Client: Which surface of the target does this binder cover?

Consultant: It lies across two helices and the neighbouring loops of a two-component system response regulator from Verrucomicrobiota. The patch has a nonpolar middle and a polar rim. Every structure and binding effect we discuss is computed, not measured.

Client: The target sequence is: MTNARILIVEDEAITVSALKRELASLGYEVAATASTTDEALNAVELHKPDLVLMDITLAGNLNGIVGAVAIRGNYHVPVVFLTAHADDQTMEHAVAAGAFGYVLKPFSGAGLKAAIETALHKHQTEIEIRRASDPASRNCEPRDQRHGTQA

The starting 70-residue minibinder is: SKQVIKDRIKMVAESFNEKYKKEKKKKRMLKESGSGEDREEIRETLRIISMIMKMLLRVLYQLIRRLRNL

Co-folded model of the target and the binder:
């Protein structure tokens, strides 16, 4: 239940307005909005959001799937897709892009919160696993933990 | 060089979007065919397009990573 900062990537103005309303009522901050993949990449760099909520299809030359790959390749920020359809091919592309979840449209506040919190937790867990596997990270906590941490 | 990698990224992204358009067209044909004359052929084509699209995303990610490391 944090002030997580969300980037909205969506080209339909009505949907952006609805998302802003729902996210605000859930206690999240809308860090920025973008309507194209290029705008989204710039917004991630400038605003450093905690999560990107991205329509799987966008009006630009790149769709949301390609945008998510570009964000993942350049930044460490989780992407959750918005989609009207959860067919098998669409879901396969979302997984291949490295998405941290999706939200079906039309969305509910509960559905948004569940997807966002799951994605943020999953992302934090991945960060902790990476740190535990990195020799430099293991040197960050020189604690003697016996018995109770038998690893 | 950086510009060569950037050009390849653009090419791969365009190829992905082209395949996505073909995928959407084939999905529409599958829905409209209704009575199954070529439905299995359309489904097999969709499987192949999906495989190619996954491959293109993998390549795209690797190219972006190479560019970032330069």
């Amino acid at each position: 239940m944090t002030n997580a900062r969300i980037l909205i990537v969506e080209d339909e103005a009505i949907t952006v307005s609805a998302l802003k309303r729902e996210l605000a009522s859930l206690g999240y901050e809308v860090a920025a909005t973008a309507s194209t993949t290029d705008e989204a990449l710039n917004a991630v760099e400038l605003h450093k959001p905690d999560l990107v909520l991205m329509d799987i299809t966008l009006a630009g030359n790149l769709n949301g799937i390609v945008g998510a790959v570009a964000i993942r390749g350049n930044y460490h920020v989780p992407v959750v897709f918005l989609t009207a359809h959860a067919d098998d091919q669409t879901m396969e592309h979302a997984v291949a892009a490295g998405a941290f979840g999706y939200v079906l449209k039309p969305f509910s506040g509960a559905g948004l919160k569940a997807a966002i919190e799951t994605a943020l937790h999953k992302h934090q867990t991945e960060i902790e696993i990476r740190r535990a596997s990195d020799p430099a990270s293991r040197n960050c906590e020189p604690r003697d933990q016996r018995h109770g941490t038998q690893a | 060089s950086k510009q060569v990698i950037k050009d390849r990224i653009k090419m791969v992204a365009e190829s992905f979007n082209e395949k996505y358009k073909k995928e959407k067209k084939k999905k529409r044909m599958l829905k409209e065919s209704g009575s199954g004359e070529d439905r299995e052929e359309i489904r097999e084509t969709l499987r192949i397009i999906s495989m190619i699209m996954k491959m293109l995303l993998r390549v795209l990610y690797q190219l972006i990573r190479r560019l970032r490391n330069l």

How do they meet?

Consultant: Binder helix 2 runs over target I65, V69, A70 and A96, with target E92 and H93 toward one end and G73 and N74 at the other. Binder helix 1 meets target I65, V66, D87, Q89 and H93. Each round makes swaps in the incumbent, the best binder so far.

Client: Round 1 is L57→F, in helix 2, where the leucine rests against target I65, V69 and A96. What happens?

Consultant: The swap is expected to reduce affinity, so the starting design stays. Phenylalanine reaches target I56, I65, F81, H93, A94 and A97, but the binder shifts, losing a hydrogen bond to target H93 and a salt bridge to D87. The ring probably needs more room than the original pose allows.

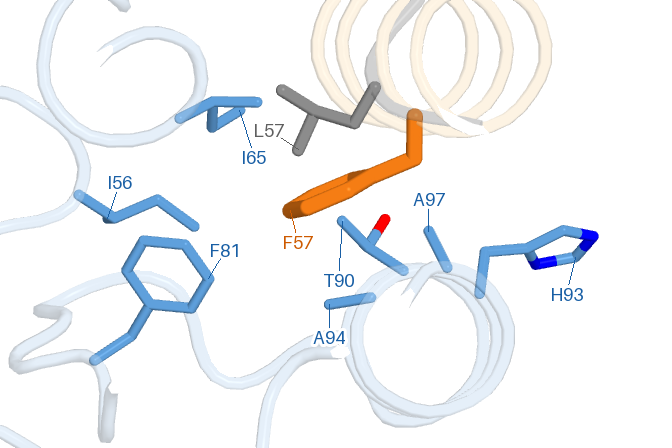
L57→F near target I56, I65, F81 and H93, with the old binder overlaid on the new pose, the old side chain gray, the new one orange and target residues blue. Dashes in these pictures mark polar contacts in a single prediction; the discussion ignores those that don't recur across predictions.

Client: Round 2 is E37→K + R43→K, at helix 2 positions with no lasting target contact.

Consultant: This pair is expected to enhance affinity and becomes the incumbent. Neither lysine settles on the target, although binder N17 gains contact with target N61 and a hydrogen bond to the L62 backbone. Any effect seems indirect, and neither swap can take sole credit.

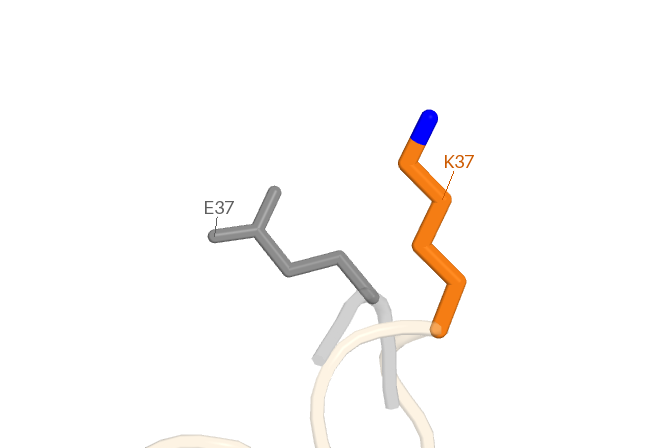
E37→K, with the old binder overlaid on the new pose and no target residue close enough to show.

Client: What about Y20→N + Y61→D in round 3? Y20, in helix 1, touches target N61 and L62; Y61, in helix 2, covers target V69, R72 and G73.

Consultant: Greatly reduced affinity is expected, and the incumbent stays. No reliable binding pose emerges. Trading two aromatic rings for small polar groups plausibly removes too much packing.

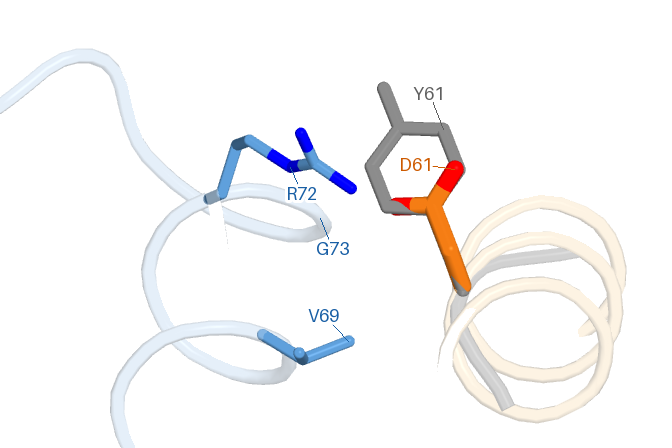
Y61→D near target V69, R72 and G73, with the variant overlaid on the earlier pose.

Client: Round 4 tries R68→K near the end of helix 2, where arginine leans on target N74.

Consultant: Lysine is expected to enhance affinity and is carried forward. It keeps that contact and adds a hydrogen bond to the N74 backbone. The smaller positive group may fit better at the end of this target helix.

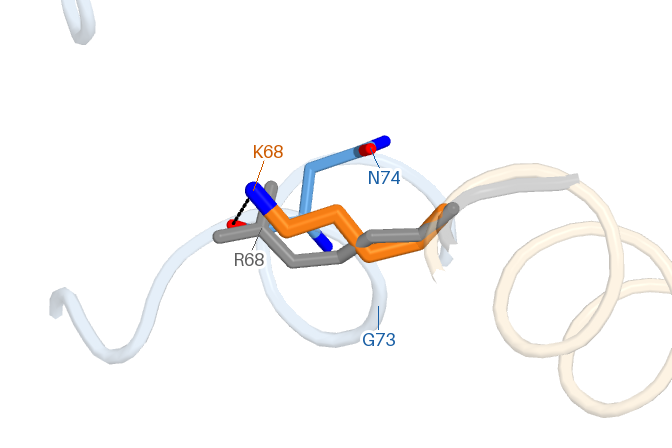
R68→K beside target G73 and N74.

Client: Round 5 is R65→Q. This helix 2 arginine touches target G73 and hydrogen-bonds to its backbone.

Consultant: Predicted affinity is about the same, and the swap is not kept. Glutamine makes the same backbone bond, which may be enough here. Binder K68 loses its bond to target N74, so that bond alone may not explain lysine's advantage.

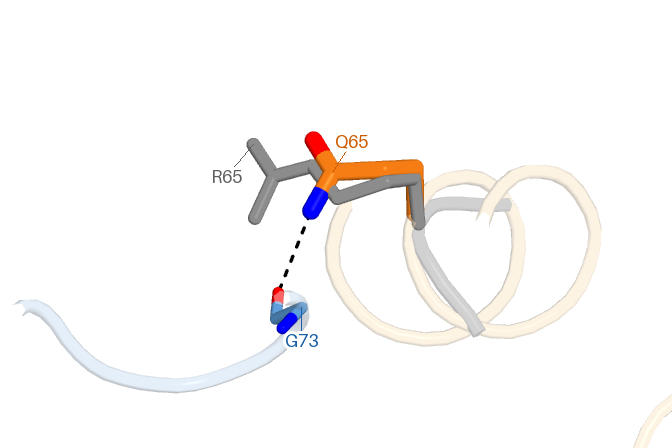
R65→Q beside target G73.

Client: Round 6 combines R65→Q + K68→L. The old residues bond to the target backbone at G73 and N74, respectively.

Consultant: Together they are expected to reduce affinity sharply, and both are dropped. Glutamine keeps its bond, but leucine only grazes target G73 and N74. Since R65→Q alone is neutral, the likely cause is leucine, which lacks lysine's reach and charge.

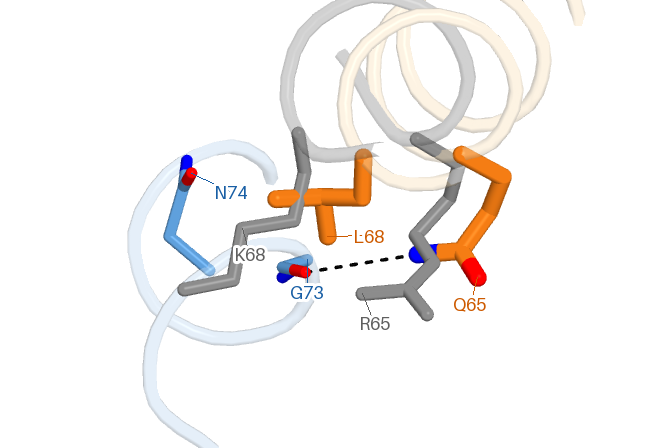
R65→Q + K68→L beside target G73 and N74.

Client: And N17→S + Y61→F in round 7? N17, in helix 1, touches target N61 and hydrogen-bonds to N63 and the L62 backbone. Y61 lies on target V69, R72 and G73.

Consultant: The incumbent holds, as a large reduction in affinity is expected. Serine scarcely reaches target N63, while phenylalanine keeps the ring's contacts. That suggests the lost asparagine bonds matter, though the missing tyrosine hydroxyl could too.

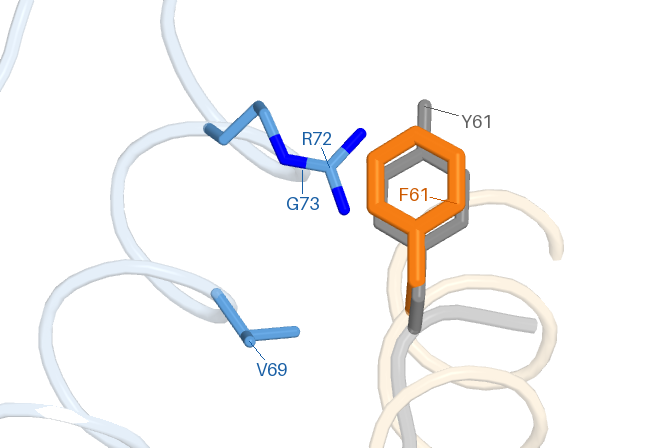
Y61→F against target V69, R72 and G73.

Client: Round 8 is N17→W + R65→N, changing the binder's links to target N61, L62 and N63, and to G73.

Consultant: This is expected to reduce affinity greatly and is set aside. The binder's placement becomes uncertain. Tryptophan may crowd the target loop and asparagine may fall short of G73, but their effects cannot be separated.

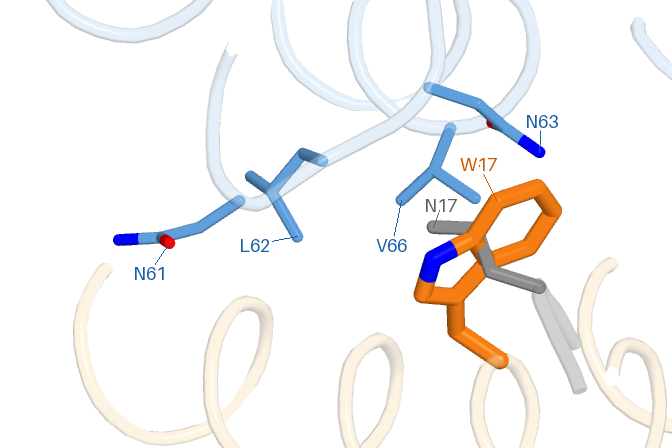
N17→W near target N61, L62, N63 and V66.

Client: In round 9, K68→Q replaces the lysine that touches target N74 and bonds to its backbone.

Consultant: Affinity is expected to be much reduced, so lysine stays. Glutamine still touches and hydrogen-bonds to N74, but binder helix 1 loses contacts with target N61, L62 and V66. A hydrogen bond alone seems insufficient here, and positive charge may matter.

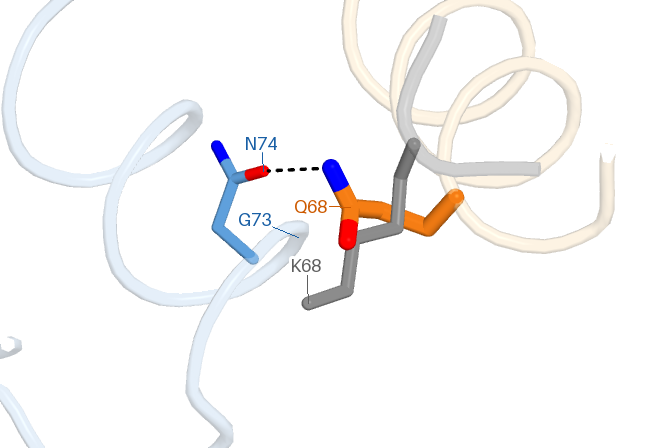
K68→Q beside target G73 and N74.

Client: Round 10 brings L60→H + R65→D. L60, in helix 2, sits on target V66 and V69, and R65 bonds to target G73.

Consultant: The pair is expected to reduce affinity severely and is discarded. There is no dependable pose to inspect. Histidine is probably too polar for the valines, and aspartate cannot donate a hydrogen bond to a backbone carbonyl; either could be responsible.

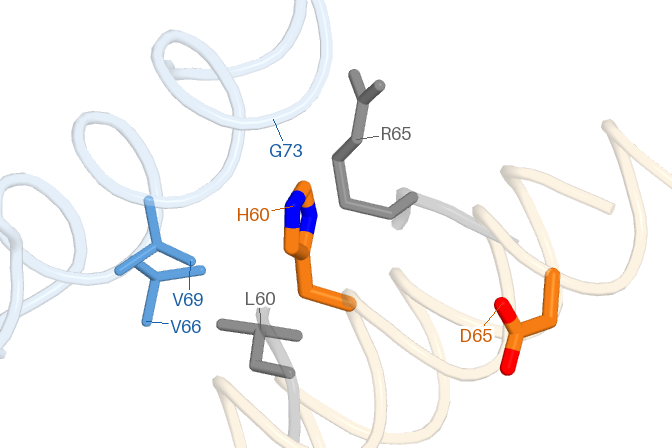
L60→H + R65→D near target V66, V69 and G73, with the variant overlaid on the earlier pose.

Client: Round 11 is K54→D + Y61→W. K54, in helix 2, forms a salt bridge with target E92, while Y61 covers target V69, R72 and G73.

Consultant: A steep reduction in affinity is expected, and neither is kept. Aspartate hydrogen-bonds to target H93 but puts negative charge beside E92. Tryptophan bonds to the target A96 backbone and leaves G73, which binder R65 also loses. Repulsion and ring bulk may both contribute.

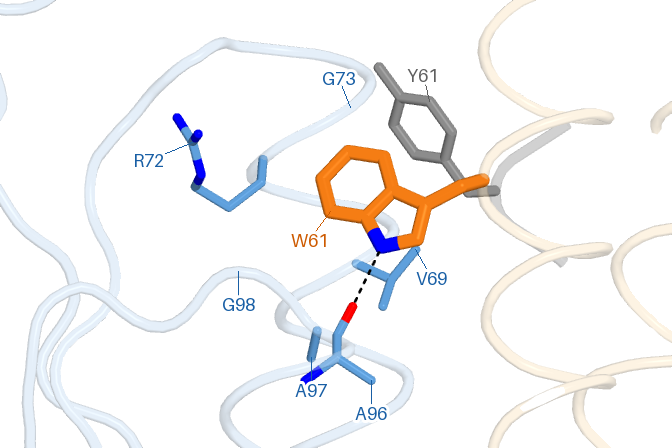
Y61→W among target V69, R72, G73, A96 and A97.

Client: How does round 12 go? M53→H changes a helix 2 methionine lying against target H93.

Consultant: Histidine is expected to reduce affinity greatly, so methionine remains. The model cannot place this variant with confidence. A flexible nonpolar chain probably adapts to the target's ring better than a rigid polar one.

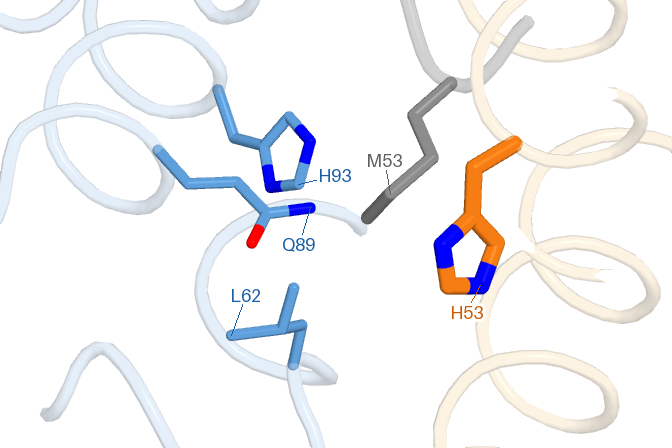
M53→H near target L62, Q89 and H93.

Client: Round 13 is L57→W. In the incumbent, this leucine touches target I65 and A96.

Consultant: Leucine stays, because the swap is expected to reduce affinity by a wide margin. Tryptophan reaches target A68, F81 and A99, among others, but the pose shifts and binder F16 loses target L62 and I65. As with phenylalanine, extra bulk seems to displace the binder.

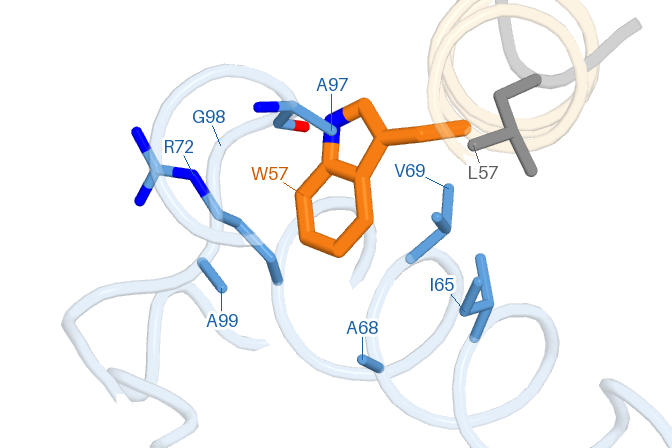
L57→W among target I65, A68, V69, R72 and A99.

Client: Round 14 tries I64→Y, where helix 2 meets target V69, A70 and G73.

Consultant: That is expected to reduce affinity strongly and is not adopted. Tyrosine keeps those contacts and hydrogen-bonds to target N74, yet the binder moves and helix 1 loses nonpolar contacts. These small target residues probably let the helices approach too closely for a ring.

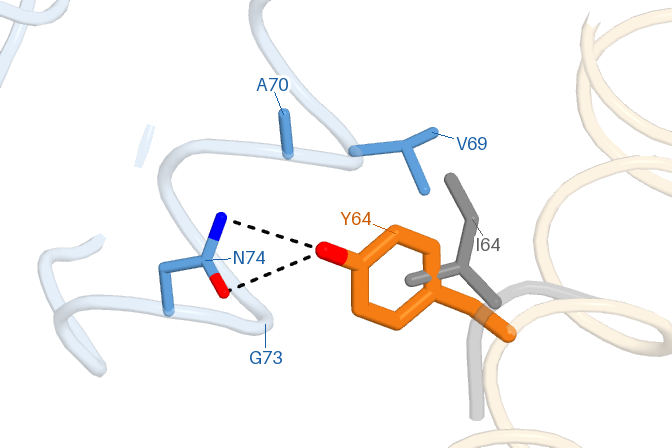
I64→Y near target V69, A70, G73 and N74, with the old binder overlaid on the new pose.

Client: In round 15, Y20→L replaces the ring resting on target N61 and L62.

Consultant: Reduced affinity is expected, so tyrosine is retained. Leucine merely brushes target N63, and binder F16 and N17 each lose a loop contact. It appears too short to cover the loop as the ring does.

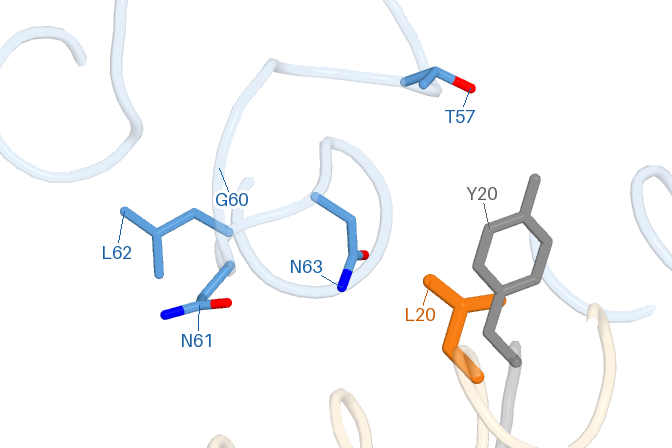
Y20→L near target G60, N61, L62 and N63.

Client: Round 16 is Y61→D alone, at the tyrosine over target V69, R72 and G73.

Consultant: It is expected to reduce affinity heavily, leaving the incumbent in place. Aspartate hardly meets target V69, and binder R65 loses its hold on target G73. Lost ring packing is the likely reason, and this swap could suffice to explain round 3.

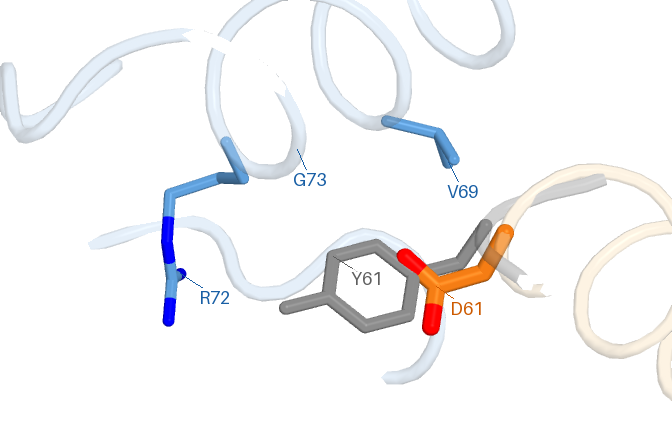
Y61→D near target V69, R72 and G73.

Client: Round 17 pairs T45→I + K68→R. T45, in helix 2, has no stable target contact; K68 bonds to the target N74 backbone.

Consultant: The combination is expected to reduce affinity and is dropped. Isoleucine finds no steady partner, and arginine touches N74 without the bond. This agrees with the preference for lysine in round 4, though T45→I may contribute.

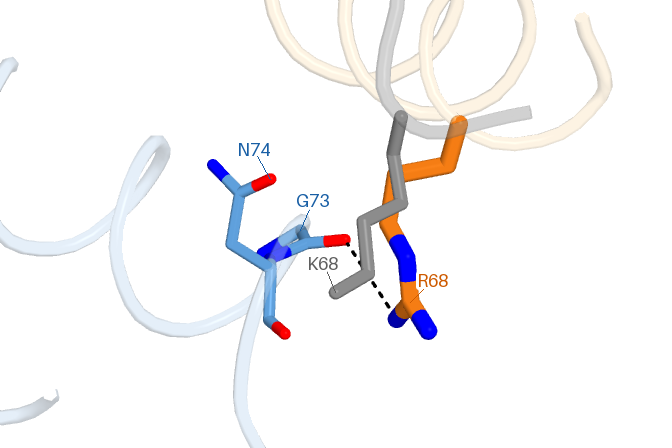
K68→R beside target G73 and N74.

Client: Round 18 is K54→R, at the salt bridge with target E92.

Consultant: Arginine is expected to enhance affinity and joins the incumbent. It keeps the bridge and also touches target A96. Binder L46 gains target Q89 and binder L57 gains target H93, although binder S50 loses its bond to E92. The longer side chain probably adds packing while preserving the charge pair.

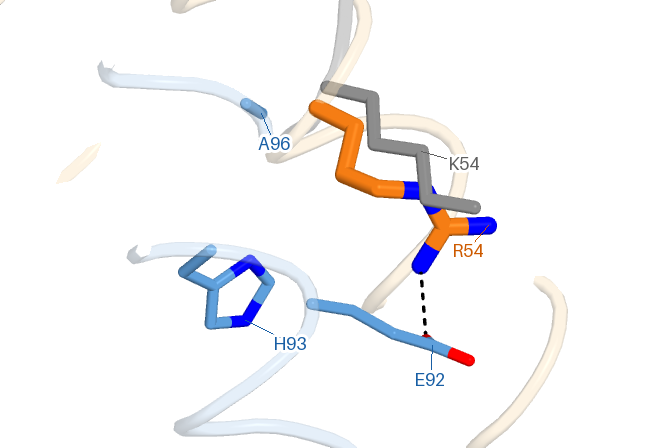
K54→R beside target E92, H93 and A96.

Client: Round 19 is D38→E, at a helix 2 position with no persistent target contact.

Consultant: Expected affinity is essentially unchanged, and aspartate stays. Glutamate makes no lasting contact either and has the same charge, so the target probably sees little difference.

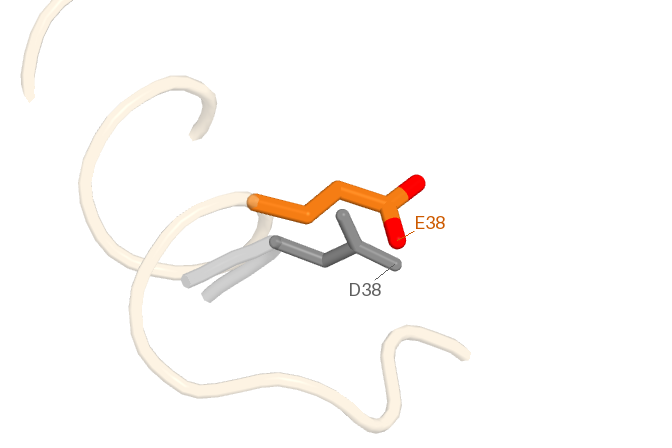
D38→E, with no target residue close enough to show.

Client: Which design comes out best overall?

Consultant: The one carrying E37→K + R43→K + K54→R + R68→K, which together are expected to enhance affinity greatly over the start. Its interface is predicted with confidence.

Its sequence is: SKQVIKDRIKMVAESFNEKYKKEKKKKRMLKESGSGKDREEIKETLRIISMIMRMLLRVLYQLIRRLKNL

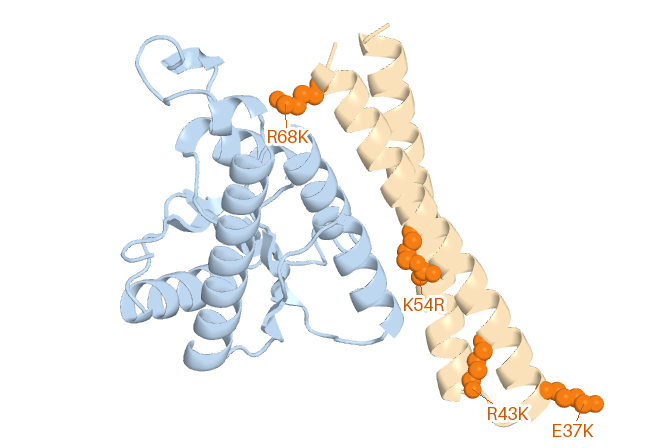
The final complex, with the target pale blue, the binder pale orange and side chains that differ from the start as orange spheres.

Client: So what does this target want from a binder?

Consultant: The predictions favor a core of aliphatic side chains at binder M53, L57, L60 and I64, against target I65, V66, V69, A70, H93 and A96. Aromatic rings suit the flanks, with binder Y20 on the target loop and binder Y61 over target V69, R72 and G73.

At the rim, they favor arginine at binder position 54 facing target E92, lysine at 68 by target N74, a long hydrogen-bond donor at 65 for target G73, and asparagine at 17 by target N63. The evidence for binder N17 and L60 comes only from paired swaps. Binder F16, E23 and K27 also make contacts, but no swap tests them.

They disfavor bulky rings at binder positions 57 and 64, histidine at 53, smaller nonaromatic residues at 20 and 61, neutral residues at 68, and probably negative charge beside target E92. New contacts at one position are not predicted to pay when they move the binder off the rest of the patch.